Engineer: What surface does this nanobody cover on UPF0147 protein GF311_01130?

Target: MSTGKEFTEEVKEAFENVEKLLNGMMKDRSVPRNIKRVAQRAIDALHNEEESPGVIASNVIYMVDDLSQDPNIPFHVRTSVYRILSLLENIQD

Starting nanobody: QLQLVESGGGLVQAGGSMRLSCAASRNISIYTTGWHRQAPGKQRELVAKIESWGTGYADSVKGRFTISRDNTKNTVYLQMNSLKVEDTAVYYCAAELDYTDDLYWGQGTQVTVSS

The two are predicted to dock like this:
């Protein structure tokens, strides 16, 4: 039975900020569907309660890094991806 | 879309315990889920909430109530201990997802605490 994980305050803040950025992509009508599909997968990974903070961070980084490699993504999406990567880069177990 | 069904309510003596369950029609791991209650003549109030990285409780229930969630069973639970007459209310399961602005409610389950 899961009661929710107790992460450090720094990890919680980082994950909350990452989720805000991903939610922003989901709400934005100018973001293409294929990008929204990646953002949804990243949201799902962010909420995988069976994983440690470091594994969660690595999985999300892996998913959104593909977006940063796409030369055709909208500029504001690229900016958000870089912020997500920055927020997660130092989260370790 | 998301359906929530509460169970486990009923009549209990003060000082007693009761466990509420909320069955969801889909996986709820990305939702903030929780319990609200509404006593007669009062506004609905948050009792407890749970999300992937934490829980929260109303001051009036801290130390007595415990929220938990089993995402493999799509179920949210509220364990209520040391019940008081003022805990008498209809308890509603809720689920919220930020990017859809949706707030889903169950039909409610009556909890009555007799002295």
């Amino acid at each position: 039975m899961s009661t929710g994980k107790e992460f450090t305050e720094e990890v919680k803040e980082a994950f909350e900020n990452v989720e805000k950025l991903l939610n922003g992509m989901m709400k934005d009508r100018s973001v293409p569907r294929n990008i929204k599909r990646v953002a949804q997968r990243a949201i799902d990974a962010l909420h995988n309660e069976e994983e440690s903070p470091g594994v969660i961070a690595s999985n999300v980084i892996y998913m959104v890094d593909d977006l940063s490699q796409d030369p055709n993504i909208p500029f504001h999406v690229r900016t958000s991806v870089y912020r997500i990567l920055s927020l997660l880069e130092n989260i370790q177990d | 879309q998301l359906q929530l069904v509460e169970s486990g309510g009923g009549l209990v003596q003060a000082g007693g315990s009761m466990r509420l369950s909320c069955a969801a029609s889909r996986n709820i791991s990305i939702y903030t889920t929780g319990w609200h209650r509404q006593a007669p003549g009062k506004q609905r109030e948050l009792v407890a909430k749970i999300e992937s990285w934490g829980t929260g409780y109303a001051d009036s229930v801290k130390g007595r109530f415990t929220i938990s969630r089993d995402n493999t069973k799509n179920t949210v639970y509220l364990q209520m201990n040391s019940l008081k007459v003022e805990d008498t209310a209809v308890y509603y399961c809720a689920a919220e997802l930020d990017y859809t602005d949706d707030l889903y409610w169950g039909q409610g389950t009556q909890v009555t605490v007799s002295s």

Analyst: A mostly helical face, with hydrophobic F7, F15, M26, I43 and L46 among polar residues including E16, E19, N23, K27, H47 and E49. Every structure and binding outcome here is predicted, with nothing measured. Numbering runs sequentially along each chain, without an antibody scheme.

Engineer: With that nanobody as the baseline, what does I30M+W53L do?

Analyst: In CDR1, I30 touches target H47. In CDR2, W53 lies against target F7, K12, F15, E16, E19, L46 and H47, hydrogen-bonding to E16. The modelled interface deteriorates, with no reliable placement. Losing the broad ring may matter, though both replacements could contribute.

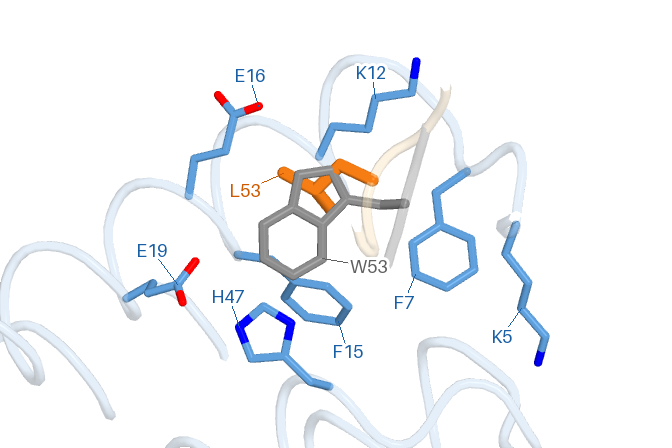
W53L is overlaid on the baseline pose near target F7, F15 and E16, with the old side chain gray, the new orange and target residues blue. Each close-up shows one of several predicted models, with close polar atoms joined by dashes; the text follows the consensus of the predictions, so the two can differ.

Engineer: And I30S+E51L?

Analyst: I30 meets target H47, while CDR2's E51 sits near the similarly charged target E16. This candidate is expected to be a weaker binder. Its position is uncertain, so contacts cannot explain why.

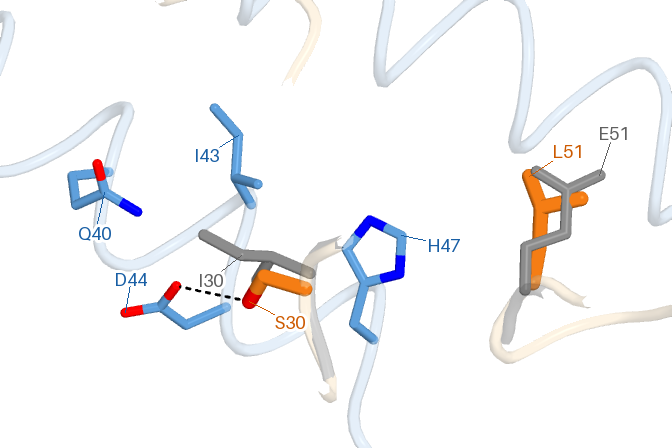
I30S+E51L is shown with target I43, D44 and H47.

Engineer: What about I30H+S52H?

Analyst: Both original residues touch target H47, and CDR2's S52 hydrogen-bonds to target H47 and E49. The modelled interface deteriorates, leaving no dependable arrangement. Histidine may be too bulky for serine's place.

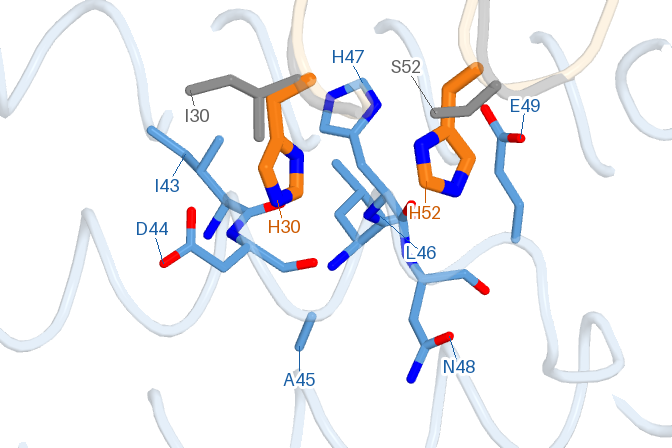
I30H+S52H is overlaid on the baseline pose near target H47 and E49.

Engineer: How does S52Y+D98S fare?

Analyst: S52 bonds to target H47 and E49; CDR3's D98 hydrogen-bonds to target N23 and forms a salt bridge with K27. A weaker binder is expected. Docking is unresolved, perhaps because tyrosine cannot reproduce serine's close bonds.

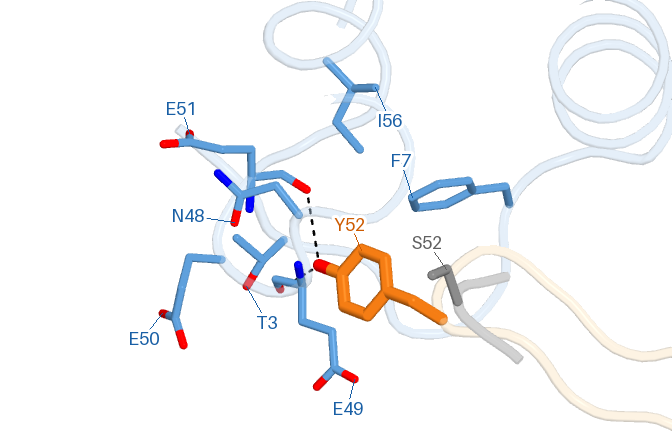
S52Y appears with target F7, N48 and E49.

Engineer: What happens with I30T+D98G?

Analyst: I30 contacts target H47, and D98 engages target N23 and K27. The modelled interface is about as good, so the baseline stays. T30 still meets target H47, and G98's backbone bonds to target K27. New contacts with target G4, E6 and F7 may offset the lost salt bridge.

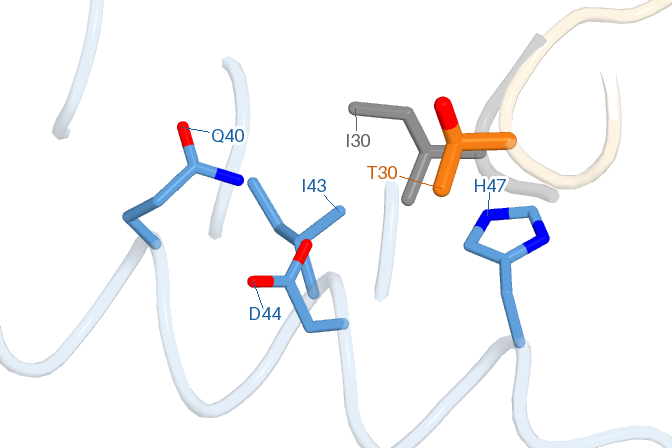
I30T appears with target I43 and H47.

Engineer: And I30V+S52M?

Analyst: I30 rests against target H47, and S52 bonds to target H47 and E49. The modelled interface deteriorates and the placement becomes unreliable. Methionine lacks serine's hydroxyl, a plausible cause that this pair cannot isolate.

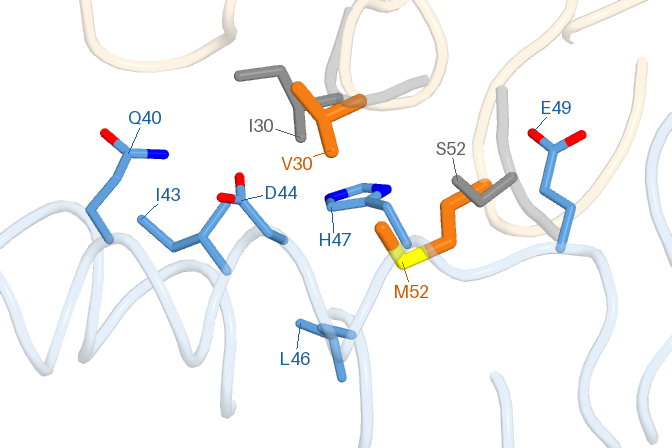
I30V+S52M is overlaid on the baseline pose near target H47 and E49.

Engineer: What does D98G+Y99S do?

Analyst: D98 engages target N23 and K27; neighbouring Y99 covers target N23, M26, K27 and I43 and hydrogen-bonds to Q40. The modelled interface improves greatly, making this the baseline. S99 touches target M26 and bonds through its backbone to target N23. Binder D101 now pairs with target K27, and binder S29's backbone bonds to target H47. Smaller side chains may let CDR3 settle better.

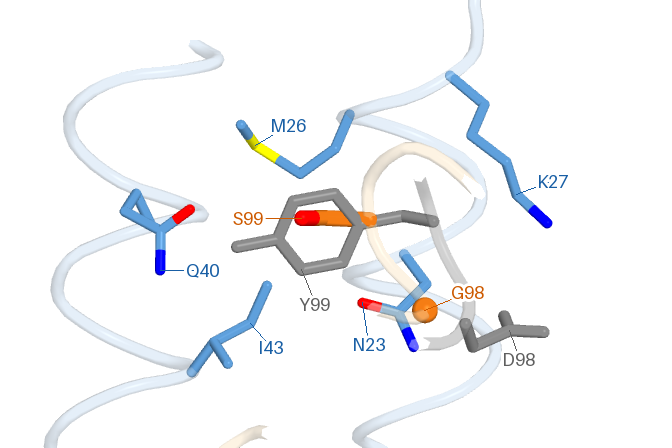
D98G+Y99S is shown with target N23, M26 and K27.

Engineer: From there, what about S29R+I30T in CDR1?

Analyst: S29's backbone bonds to target H47, and I30 now touches target I43 and H47. The candidate is expected to be a weaker binder. R29 adds contact with target H47, but T30 loses target I43, and binder S99 loses its backbone bond to target N23 and contact with M26. These losses may outweigh new CDR2 bonds.

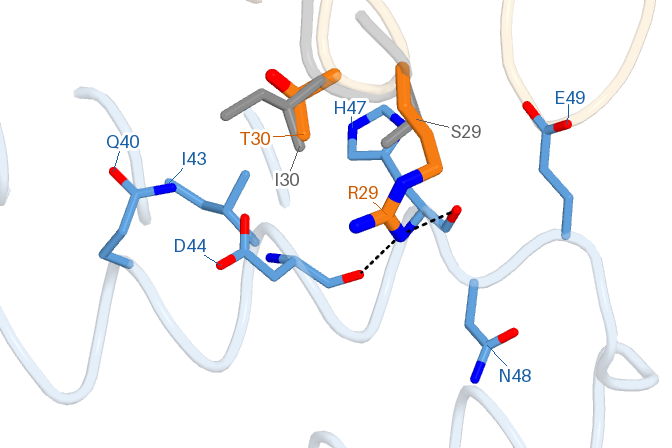
S29R+I30T is shown with target I43 and H47.

Engineer: And S29G+I30R?

Analyst: Again the original residues meet target H47, with I30 also reaching target I43. The modelled interface deteriorates. R30 forms a salt bridge with target D44, while G29 only grazes target E49. The bridge apparently fails to make up for the old contacts.

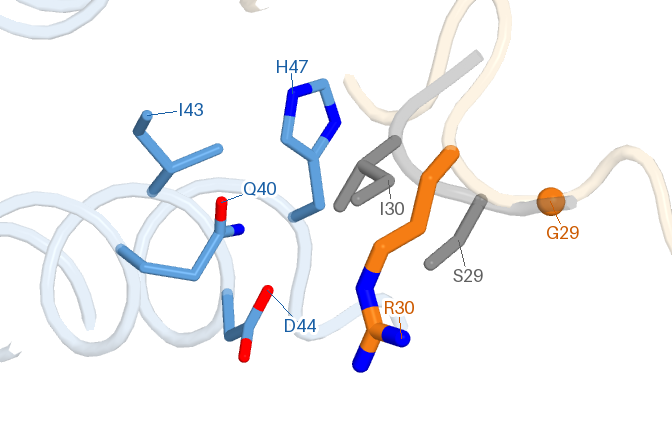
S29G+I30R appears with target I43, D44 and H47.

Engineer: How about E51R+L97N?

Analyst: E51 faces the acidic target E16 and E19; CDR3's L97 has no consistent partner. The modelled interface improves, and this becomes the baseline. R51 forms salt bridges with both glutamates, and binder W53 regains its bond to target E16. Turning repulsion into attraction is the likely reason, although N97, also without a steady contact, could contribute indirectly.

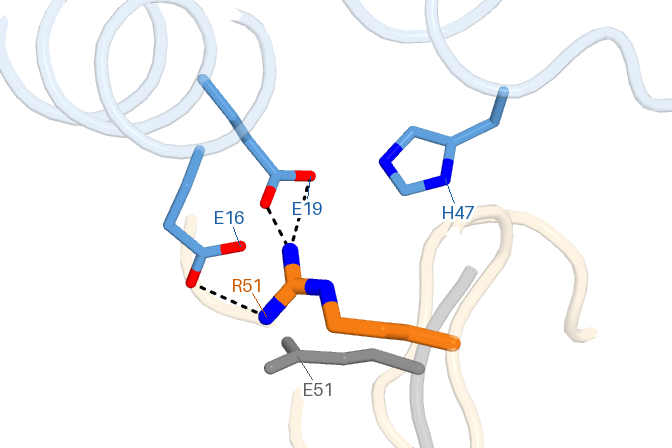
E51R appears with target E16 and E19.

Engineer: What follows from I30R+R51N?

Analyst: I30 touches target I43 and H47, and R51 pairs with target E16 and E19. Predicted binding is essentially unchanged, and the baseline holds. N51 hydrogen-bonds to target E16, while R30 bridges to target D44. That bridge and new CDR2 backbone bonds may balance the lost glutamate pairing and reduced contact with target H47 and E49.

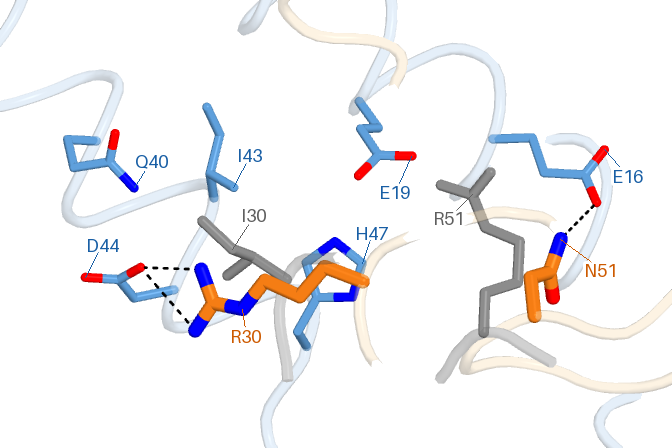
I30R+R51N is shown with target E16, E19 and D44.

Engineer: And S52Y+G98E?

Analyst: S52 bonds to target H47 and E49, whereas G98 just brushes target N23 and K27. A much weaker binder is expected, with no trustworthy docking. Crowding at binder position 52 is one possible cause.

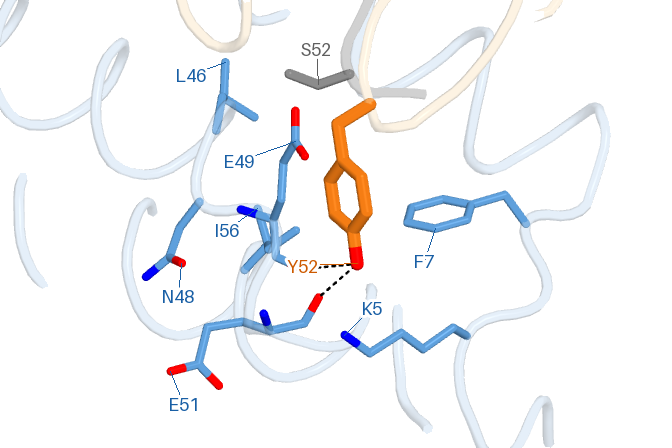
S52Y is shown with target F7, L46 and E49.

Engineer: What about I50Q+S52H?

Analyst: CDR2's I50 skims target T3, and S52 holds target H47 and E49. The modelled interface deteriorates sharply. No clear arrangement emerges, again suggesting limited room at binder position 52, though serine never changes alone.

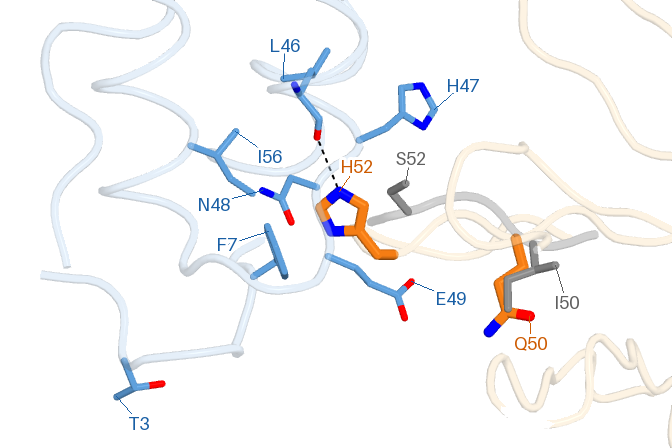
I50Q+S52H appears with target T3, H47 and E49.

Engineer: How does S29G+S99Y compare?

Analyst: S29's backbone bonds to target H47; S99 bonds to target N23 and touches M26. This is expected to be a weaker binder. G29 keeps its bond, while Y99 touches both target residues without the backbone bond. Tyrosine may displace CDR3, or glycine may loosen CDR1.

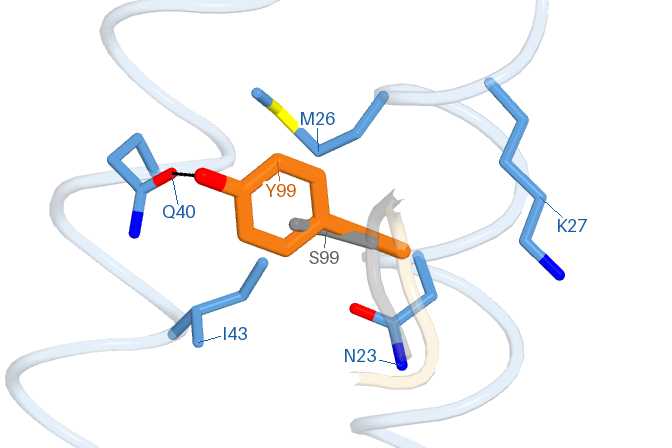
S99Y appears with target N23 and M26.

Engineer: And W53I+S99Y?

Analyst: W53 spans the patch around target F7, F15 and L46, and S99 meets target N23 and M26. The modelled interface deteriorates greatly, without a credible placement. Isoleucine probably cannot fill the ring's space, and tyrosine may add to the cost.

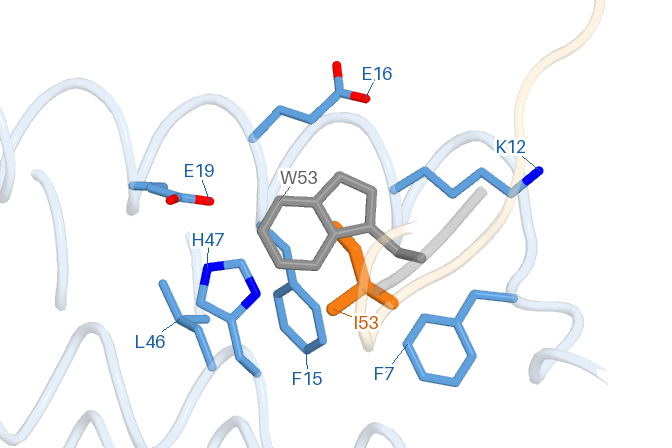
W53I is shown with target F7, F15 and L46.

Engineer: What does I30Y+R51K give?

Analyst: I30 contacts target I43 and H47; R51 bridges to target E16 and E19. The modelled interface stays roughly level, leaving the baseline in place. K51 keeps both bridges, suggesting either positive residue suits. Y30 touches target H47 and bonds to target D44, perhaps offsetting backbone bonds lost by binder S29 and S99.

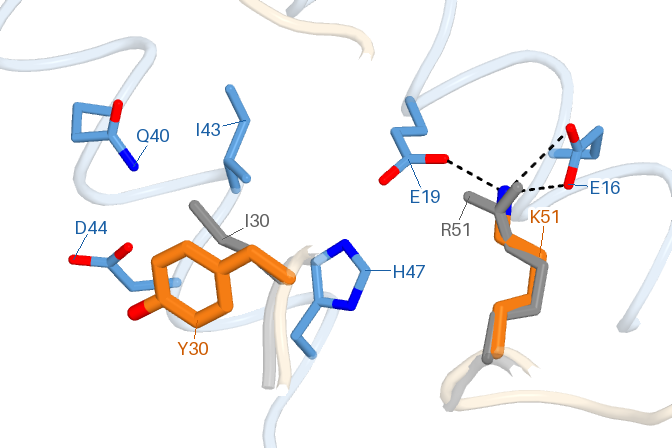
I30Y+R51K appears with target E16, E19, D44 and H47.

Engineer: And W53P+D101M?

Analyst: W53 covers the patch around target F15, and CDR3's D101 pairs with target K27. The candidate is expected to be a far weaker binder, and its position is unresolved. Losing both ring and charge probably hurts, and proline may distort CDR2.

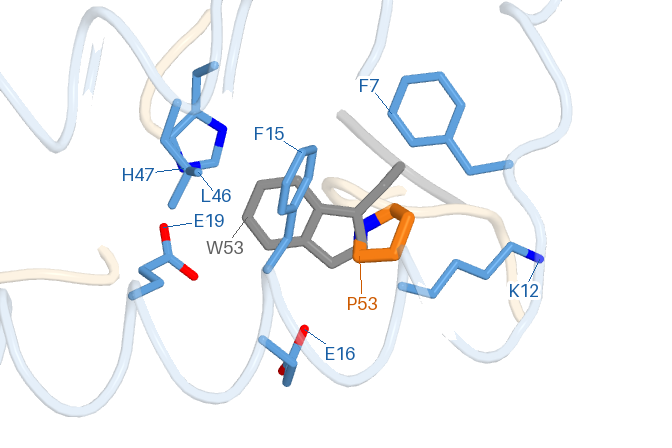
W53P is overlaid on the baseline pose near target F7, F15 and L46.

Engineer: What about S29R+I30T on the current baseline?

Analyst: S29's backbone bonds to target H47, and I30 touches target I43 and H47. The modelled interface improves, and the pair joins the baseline. R29 keeps the bond and also rests against target H47; T30 retains both contacts. Binder S99 keeps its contacts this time, so the benefit seems to depend on having E51R+L97N in place.

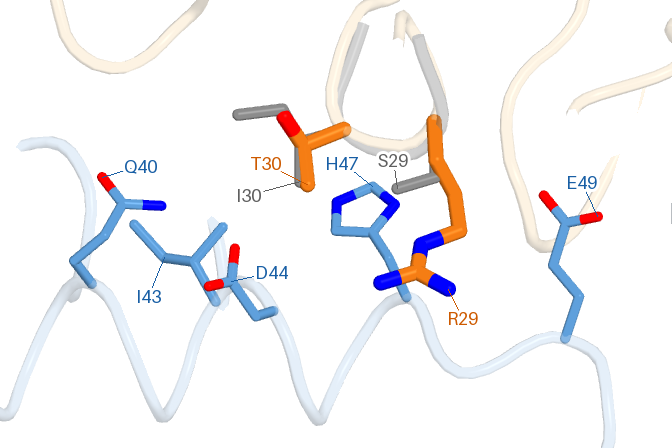
S29R+I30T appears with target I43, H47 and E49.

Engineer: Which design is best overall?

Analyst: The one carrying S29R+I30T+E51R+L97N+D98G+Y99S, expected to be a far stronger binder than the start.

Its sequence: QLQLVESGGGLVQAGGSMRLSCAASRNIRTYTTGWHRQAPGKQRELVAKIRSWGTGYADSVKGRFTISRDNTKNTVYLQMNSLKVEDTAVYYCAAENGSTDDLYWGQGTQVTVSS

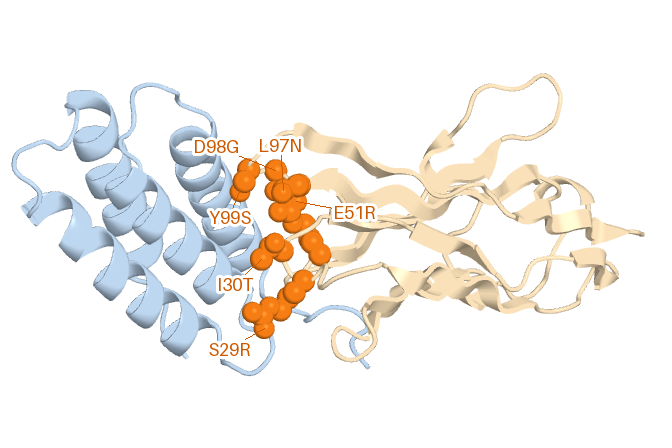
The whole complex shows the target in pale blue, the binder in pale orange and changed side chains as orange spheres.

Engineer: So what does this target want from a binder?

Analyst: The predictions favor a CDR2 with W53's broad ring across target F7, F15 and L46, and S52's small hydroxyl side chain bonding to target H47 and E49. Binder position 51 suits a positive charge facing target E16 and E19, though asparagine is tolerated alongside I30R. Framework R69 and N71 also hold target E49.

In CDR3, they favor small G98 and S99 beside target N23 and M26, with acidic D101 facing target K27. In CDR1, R29 and T30 suit the surface at target H47 and I43, depending on the other loops.

They argue against enlarging S52, shrinking W53 or placing an acid opposite the target's glutamate pair. Because the replacements come in pairs, each single-position preference remains an inference.